# Substitutions in an antibody Fv against an HPt domain-containing protein

The target is an HPt domain-containing protein from Gammaproteobacteria.

Target sequence (residues unprefixed): MEAINIQFSVLQERYRNTMPEKRVVLEHAWELMCSDLKNPAGLKELFPLVHRLAGSASSYGFEHLGDAALRVHDILDRHRVRGGQLEPADVAALVHELKPQMEQLIQALALETDR

Starting Fv (heavy chain H:, light chain L:, each numbered sequentially): VH: QVQLQQSGPGLVKPSGTLSLTCAVSGASITSRYFWSWVRQSPGRGLEWIGGIYYSGHTVYSPSLKSRVTMSVDQPKNQFSLHLTSVTAADTAVYYCARLGPSSSYWGQGTLVTVSS VL: DIQLTQSPSSLSVSVGDRVTITCRASQAVNSFLAWYQQKPGKAPKLLLYAISSLASGVPSRFSGSGSGTDFTLTISSLQPEDFATYYCQHLYYGMFFGGGTKVEIK

All structures and binding effects here are model predictions, and experiments might show something different.

## Step 1: H to Y at position H:57

In CDR-H2, H:H57 rests against target T113 and D114 and hydrogen-bonds to the latter. Tyrosine is predicted to improve binding, so this variant becomes the template, the base for further substitutions. H:Y57 only grazes P20, R23, T113 and D114, and these contacts do not explain the gain.

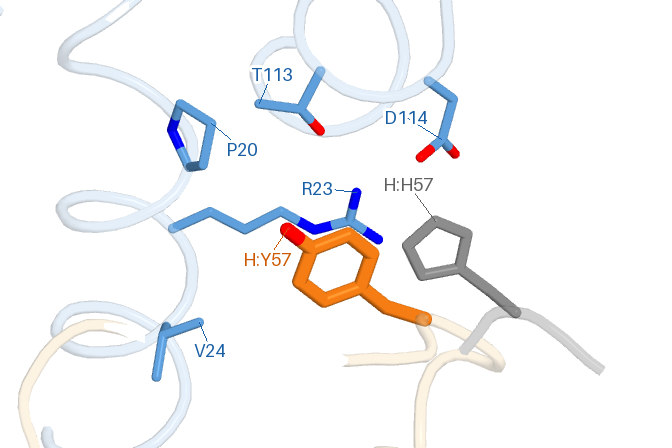
H to Y at position H:57, with the old binder overlaid on the new pose, shows the old side chain in gray, the new in orange and target P20, R23, T113 and D114 in blue. In every panel, a dashed line is a polar contact in that particular model; the text counts only contacts that most of the models share.

## Step 2: S to R at position L:53

L:S53 in CDR-L2 hydrogen-bonds to N39 in a target loop. The arginine variant is a poorer predicted binder and is dropped. L:R53 merely brushes K38 and N39, although H:S55 gains a hydrogen bond to R23. The long cation probably fits this loop less well than a short hydroxyl side chain.

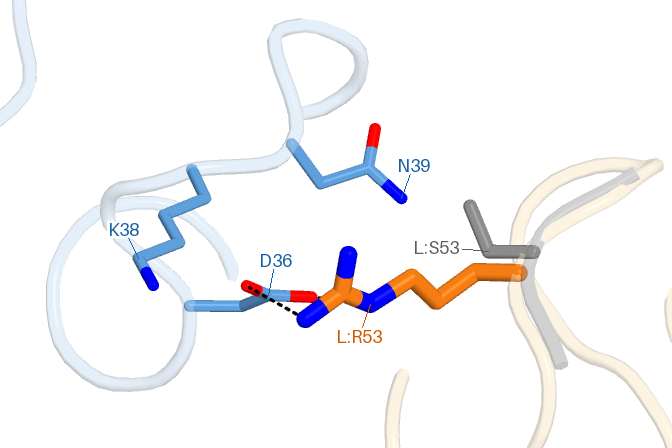
S to R at position L:53 is shown with target D36, K38 and N39.

## Step 3: P to Y at position H:101

H:P101 in CDR-H3 sits against H28, E31 and L32 on a target helix. Tyrosine is predicted to impair binding severely, and the template keeps proline. The variant cannot be placed reliably on the target. Perhaps the larger ring lacks room, or the loop needs proline's rigidity.

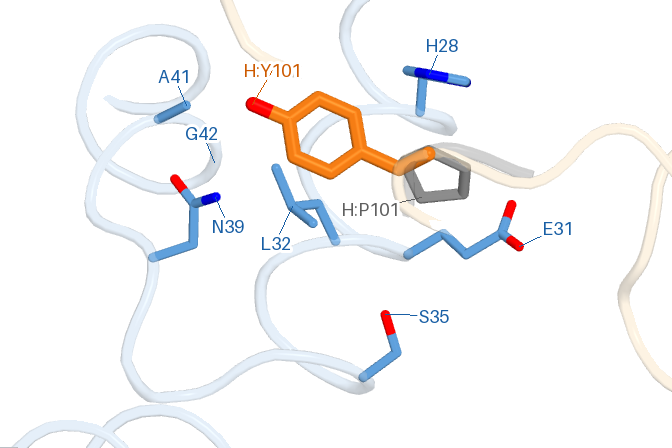
P to Y at position H:101 is overlaid on the earlier pose near target H28, E31 and L32.

## Step 4: Y to K at position L:93

L:Y93 in CDR-L3 covers target P20 and E21. With lysine, the Fv is a far poorer predicted binder, so tyrosine stays. No dependable binding arrangement emerges. A charge complementary to E21 apparently cannot replace a broad ring lying against the helix.

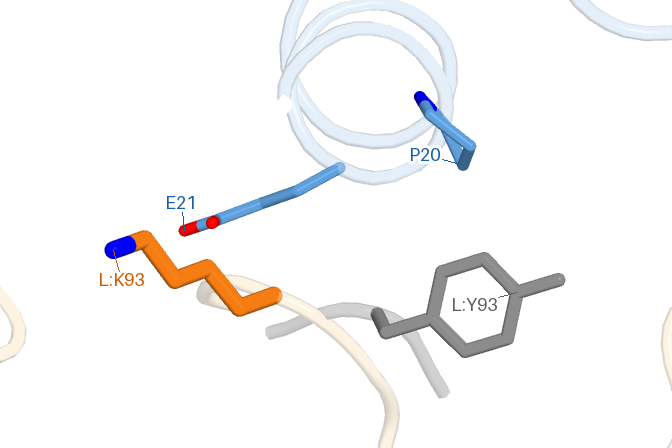
Y to K at position L:93 is overlaid on the earlier pose beside target P20 and E21.

## Step 5: Y to K at position L:92

The neighboring L:Y92 leans on target E21 and hydrogen-bonds to it. Lysine is predicted to impair binding greatly and is discarded. The pose is again uncertain, leaving no new contacts to interpret, but the result suggests that aromatic packing matters more around E21 than charge pairing.

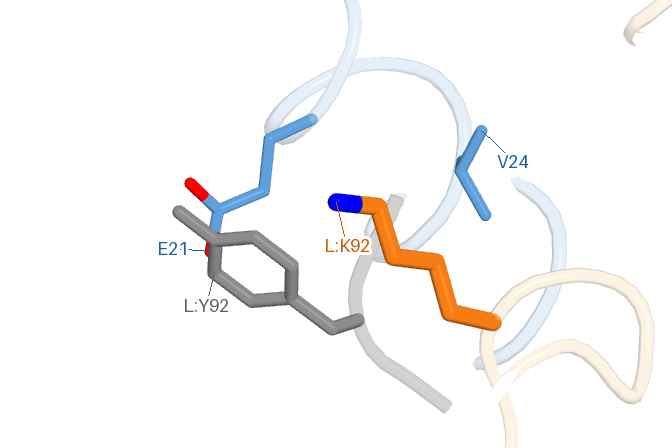
Y to K at position L:92 is overlaid on the earlier pose beside target E21 and V24.

## Step 6: Y to G at position L:49

The framework residue L:Y49 contacts target L32 and hydrogen-bonds to D36. Glycine leaves predicted binding about the same, and the template is unchanged. L:G49 scarcely reaches N39, and the pose shifts. H:F34 meets V24, while H:Y53 and H:S102 gain hydrogen bonds to R23 and E31, respectively. These gains may offset the missing ring and the packing lost by H:P101 at E31 and L:F32 at V25 and H28.

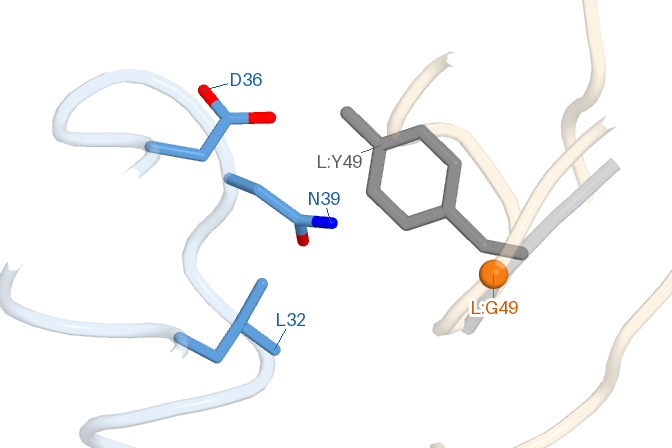
Y to G at position L:49 appears with target L32, D36 and N39.

## Step 7: Y to S at position H:54 and G to R at position H:56

Neither H:Y54 nor H:G56 in CDR-H2 touches the target consistently. The double variant is a better predicted binder and becomes the template. H:R56 lies against D114 and forms a salt bridge with it, while H:S54 only skims R23. Elsewhere, H:R32 gains a backbone hydrogen bond to H28, H:Y53 bonds to E27 and H:F34 meets V24, though L:F32 leaves V25. The salt bridge is a plausible contributor, but this step does not separate the substitutions.

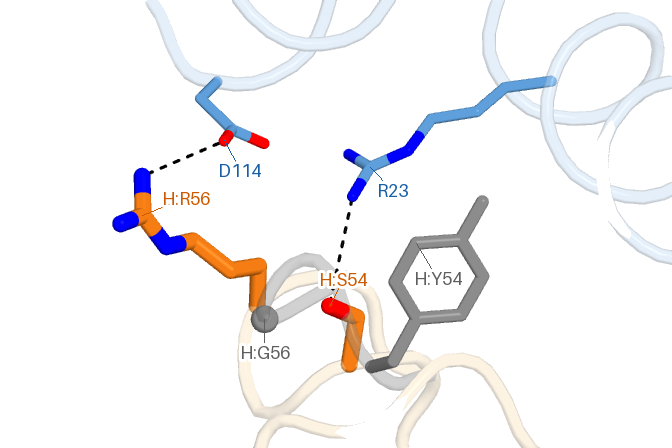
Y to S at position H:54 and G to R at position H:56 appear near target R23 and D114, with the old binder overlaid on the new pose.

## Step 8: Y to K at position H:53 and Y to R at position L:93

H:Y53 spans target V24, E27 and H28, hydrogen-bonding to E27, and L:Y93 covers P20 and E21. Together the substitutions are predicted to impair binding sharply, so both tyrosines remain. H:K53 forms a salt bridge with E27 and L:R93 with E21. Despite some gains elsewhere, H:R32 loses its contacts with E27 and H28, and H:Y33 its hydrogen bond to E31. Charge pairing seems a poor trade for ring packing, consistent with step 4, though each substitution's share is unknown.

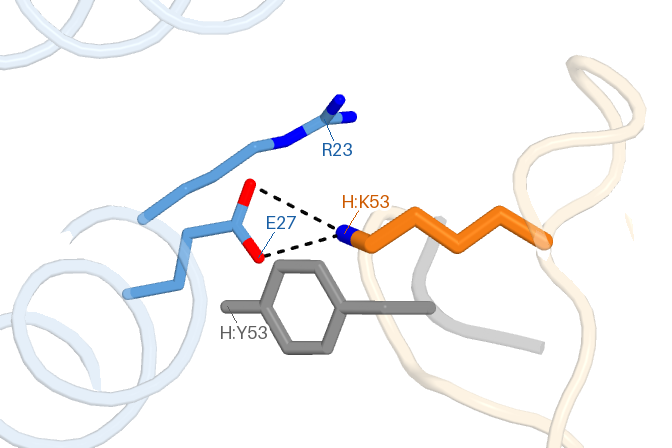
Y to K at position H:53 appears near target R23 and E27, with the old binder overlaid on the new pose.

## Step 9: F to W at position H:34

H:F34 in CDR-H1 touches target V24. Tryptophan is predicted to improve binding and joins the template. H:W34 keeps the V24 contact and adds a hydrogen bond to H28, so the likely advantage is an indole that offers both a nonpolar face and an NH donor. H:R56 also gains a hydrogen bond to the T113 backbone and H:Y57 engages R23, while H:R32 loses its bond to H28 and H:Y33 its packing against E31.

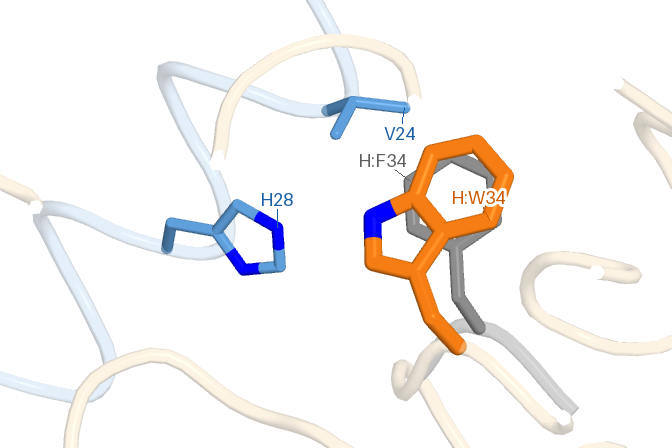
F to W at position H:34 is shown with target V24 and H28.

## Step 10: S to L at position L:31 and S to Y at position L:52

L:S31 contacts target A41 and E45, with side-chain and backbone hydrogen bonds to E45, whereas L:S52 hardly meets N39. Predicted binding is essentially unchanged, and neither substitution is kept. L:L31 retains the packing and backbone bond and adds K44, but lacks the hydroxyl. L:Y52 rests on N39 and hydrogen-bonds to it. These gains may be canceled by the lost serine bond and by losses between H:Y53 and H28 and between H:R56 and T113.

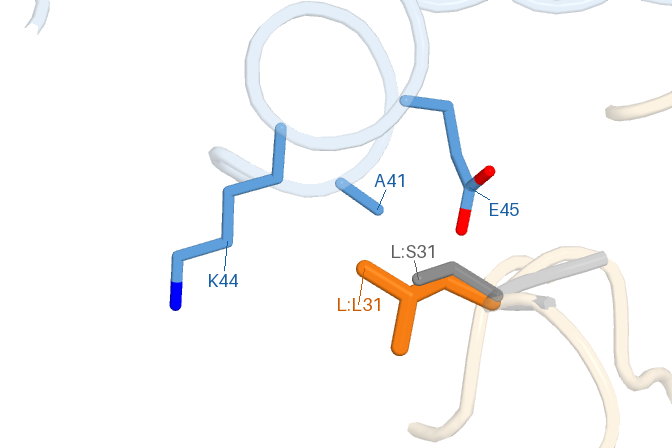
S to L at position L:31 is shown with target A41, K44 and E45.

## Step 11: Y to F at position H:57

H:Y57 now lies across target P20, R23, V24 and T113, hydrogen-bonding to R23 and T113. The phenylalanine variant is a comparable predicted binder, and the template keeps tyrosine. H:F57 preserves the packing without the hydrogen bonds, which suggests that the hydroxyl adds little.

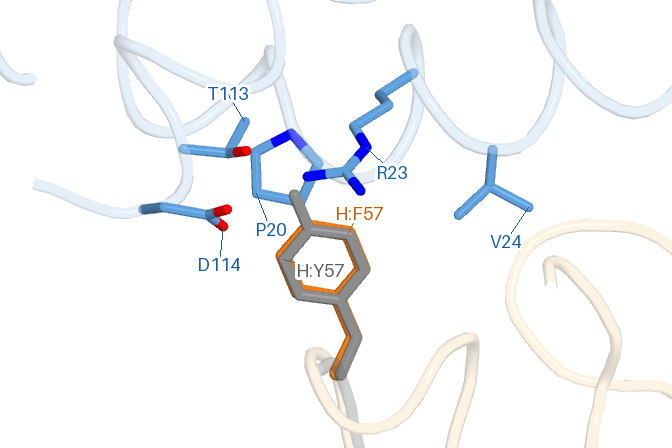
Y to F at position H:57 appears among target P20, R23, V24 and T113.

## Step 12: V to I at position H:59 and L to K at position L:91

H:V59 has no persistent target contact, while L:L91 in CDR-L3 presses against H28. The pair is predicted to impair binding strongly and is set aside. Neither new side chain holds a target contact. H:R56 loses its bond to T113 and H:Y57 leaves V24, although H:Y33 regains packing against E31. Placing a charge in leucine's nonpolar site is the likelier cause, but it is not tested alone.

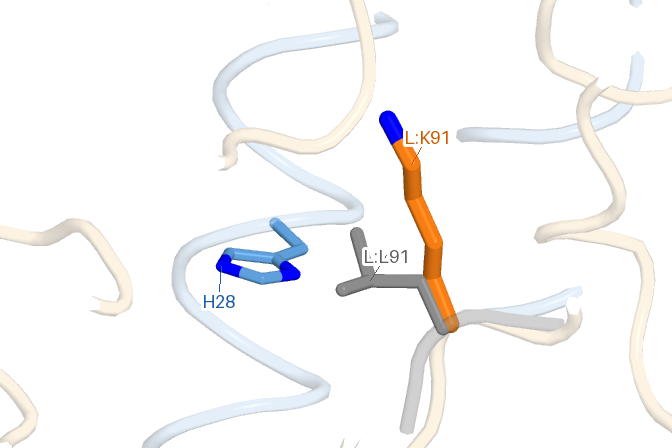
L to K at position L:91 is shown with target H28.

## Step 13: W to D at position H:34

H:W34 rests on target V24 and hydrogen-bonds to H28. Aspartate makes a much poorer predicted binder, so tryptophan stays. No trustworthy pose results. A small carboxylate probably cannot cover V24, and it lacks the indole's donor while adding negative charge opposite an acidic helix.

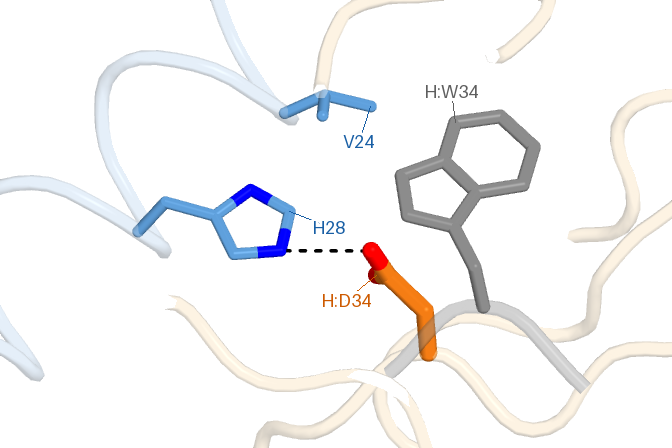
W to D at position H:34 appears with target V24 and H28.

## Step 14: R to G at position H:56 and S to R at position L:53

H:R56 pairs with target D114 and hydrogen-bonds to the T113 backbone, and L:S53 now bonds to both D36 and N39. The combination is predicted to impair binding heavily and is rejected. H:G56 makes no lasting contact. L:R53 forms a salt bridge with D36 and touches N39, but L:A50 loses L32 and N39, and L:S31 loses A41. Arginine at L:53 is already unfavorable in step 2, and removing the D114 salt bridge plausibly adds to the cost.

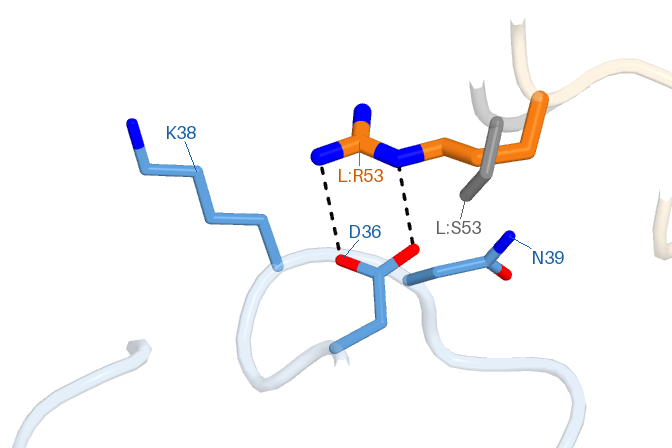
S to R at position L:53 appears beside target D36, K38 and N39.

## Step 15: P to K at position H:101 and S to K at position L:31

H:P101 sits against target H28 and E31, while L:S31 touches A41 and hydrogen-bonds to E45. This variant is a far poorer predicted binder, and the template stands. Its placement is unresolved despite glutamates near both sites. Losing proline could be enough, given step 3, but the effect of L:K31 is unknown.

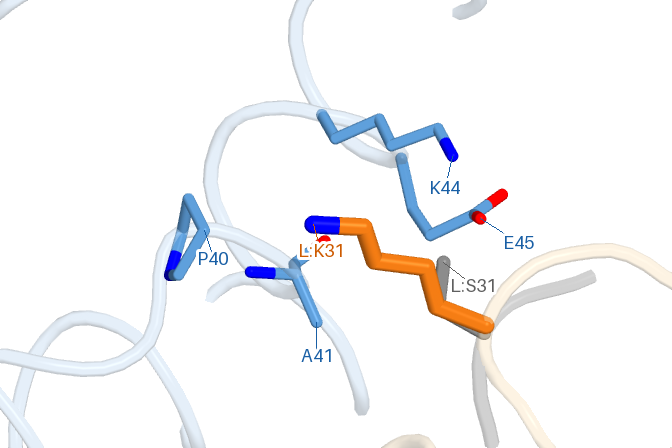
S to K at position L:31 is overlaid on the earlier pose near target A41, K44 and E45.

## Step 16: F to N at position L:32 and Y to G at position L:49

L:F32 nestles among target H28, A29, L32 and E45, and L:Y49 contacts L32 and D36. Replacing both is predicted to impair binding drastically, so both rings are retained. The variant has no well-defined pose. Since glycine alone is tolerated in step 6, on an earlier template, the cause is probably the loss of L:F32 or of both rings around target L32.

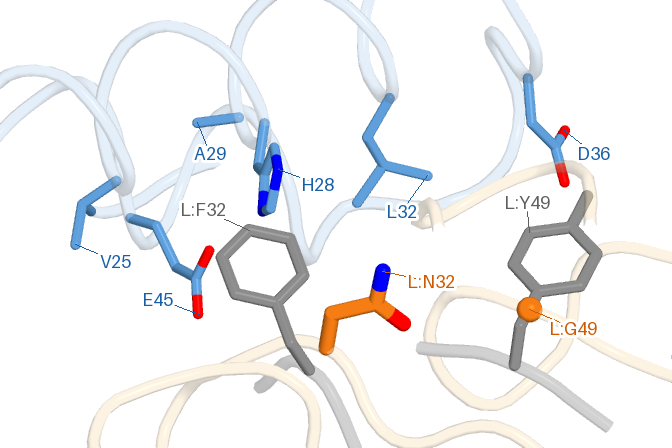
F to N at position L:32 and Y to G at position L:49 appear with target H28, A29, L32, D36 and E45.

## Step 17: Y to I at position H:57

H:Y57 covers target P20, R23, V24 and T113. With isoleucine, predicted binding holds about level, and the template is unchanged. H:I57 keeps only the P20 contact, and H:R56 loses its bond to T113. Even the ring seems dispensable, so a sizable hydrophobic side chain may suffice here.

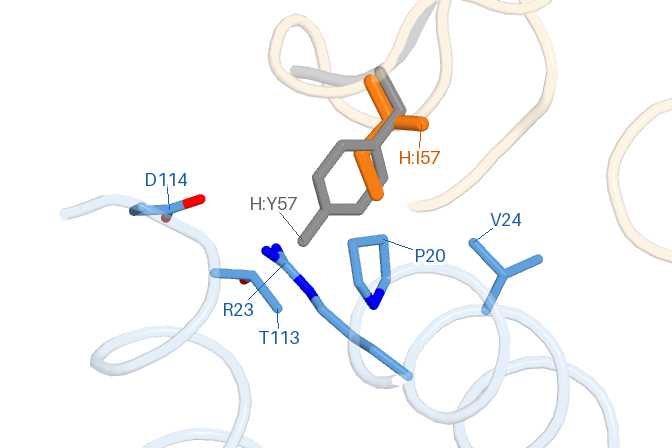
Y to I at position H:57 is shown among target P20, R23, V24 and T113.

## Step 18: S to R at position H:54

H:S54 makes only glancing contact with target R23. The arginine variant is neither a better nor a poorer predicted binder and is not carried forward. H:R54 lies against R23 and E27 and forms a salt bridge with E27. Repulsion from the nearby R23 may cancel that attraction.

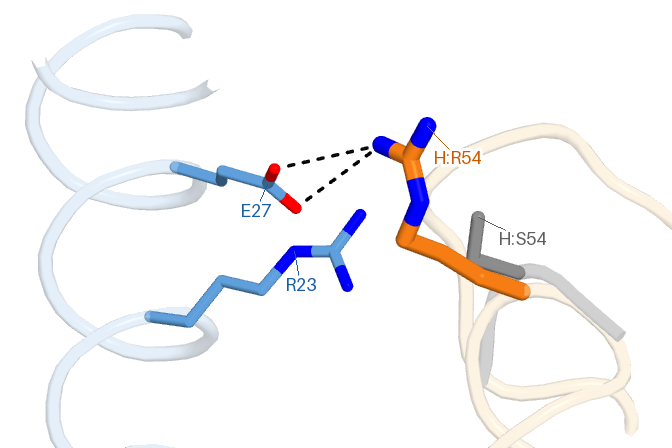
S to R at position H:54 appears with target R23 and E27.

## The resulting design

The best design is the template from step 9, a far better predicted binder than the starting Fv, with a confidently modeled interface. It carries F to W at position H:34, Y to S at position H:54, G to R at position H:56 and H to Y at position H:57.

Final sequence: VH: QVQLQQSGPGLVKPSGTLSLTCAVSGASITSRYWWSWVRQSPGRGLEWIGGIYSSRYTVYSPSLKSRVTMSVDQPKNQFSLHLTSVTAADTAVYYCARLGPSSSYWGQGTLVTVSS VL: DIQLTQSPSSLSVSVGDRVTITCRASQAVNSFLAWYQQKPGKAPKLLLYAISSLASGVPSRFSGSGSGTDFTLTISSLQPEDFATYYCQHLYYGMFFGGGTKVEIK

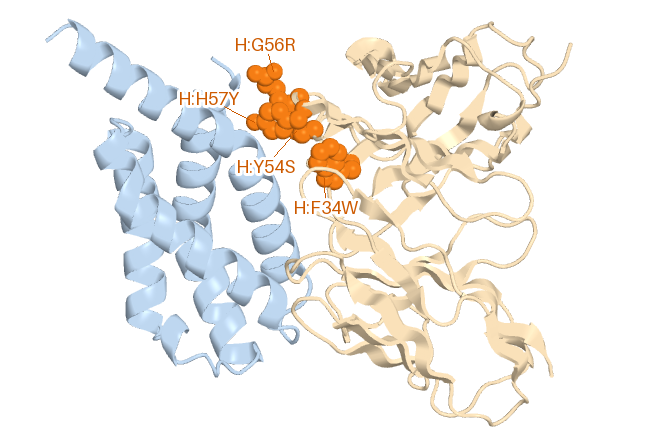
The whole final complex shows the target in pale blue and the binder in pale orange, with side chains that differ from the start as orange spheres.

## What this target wants from a binder

The predictions favor rings and nonpolar side chains along the target helix from P20 to L32. The best supported are tryptophan at H:34 against V24 and H28, proline at H:101 against H28 and E31, and tyrosines at L:92 and L:93 around E21. Paired substitutions suggest keeping H:Y53, L:F32 and L:L91 around H28 too.

At the edges, they favor serine at L:53 near D36 and N39, and arginine at H:56 reaching D114, though that arginine is only tested in pairs. Position H:57 accepts tyrosine, phenylalanine or isoleucine, and H:54 accepts serine or arginine.

They disfavor aspartate at H:34, removing the L:32 and L:49 rings together, and trading packing residues for lysine or arginine. Although this surface is rich in acidic residues, a new salt bridge does not by itself make a better predicted binder.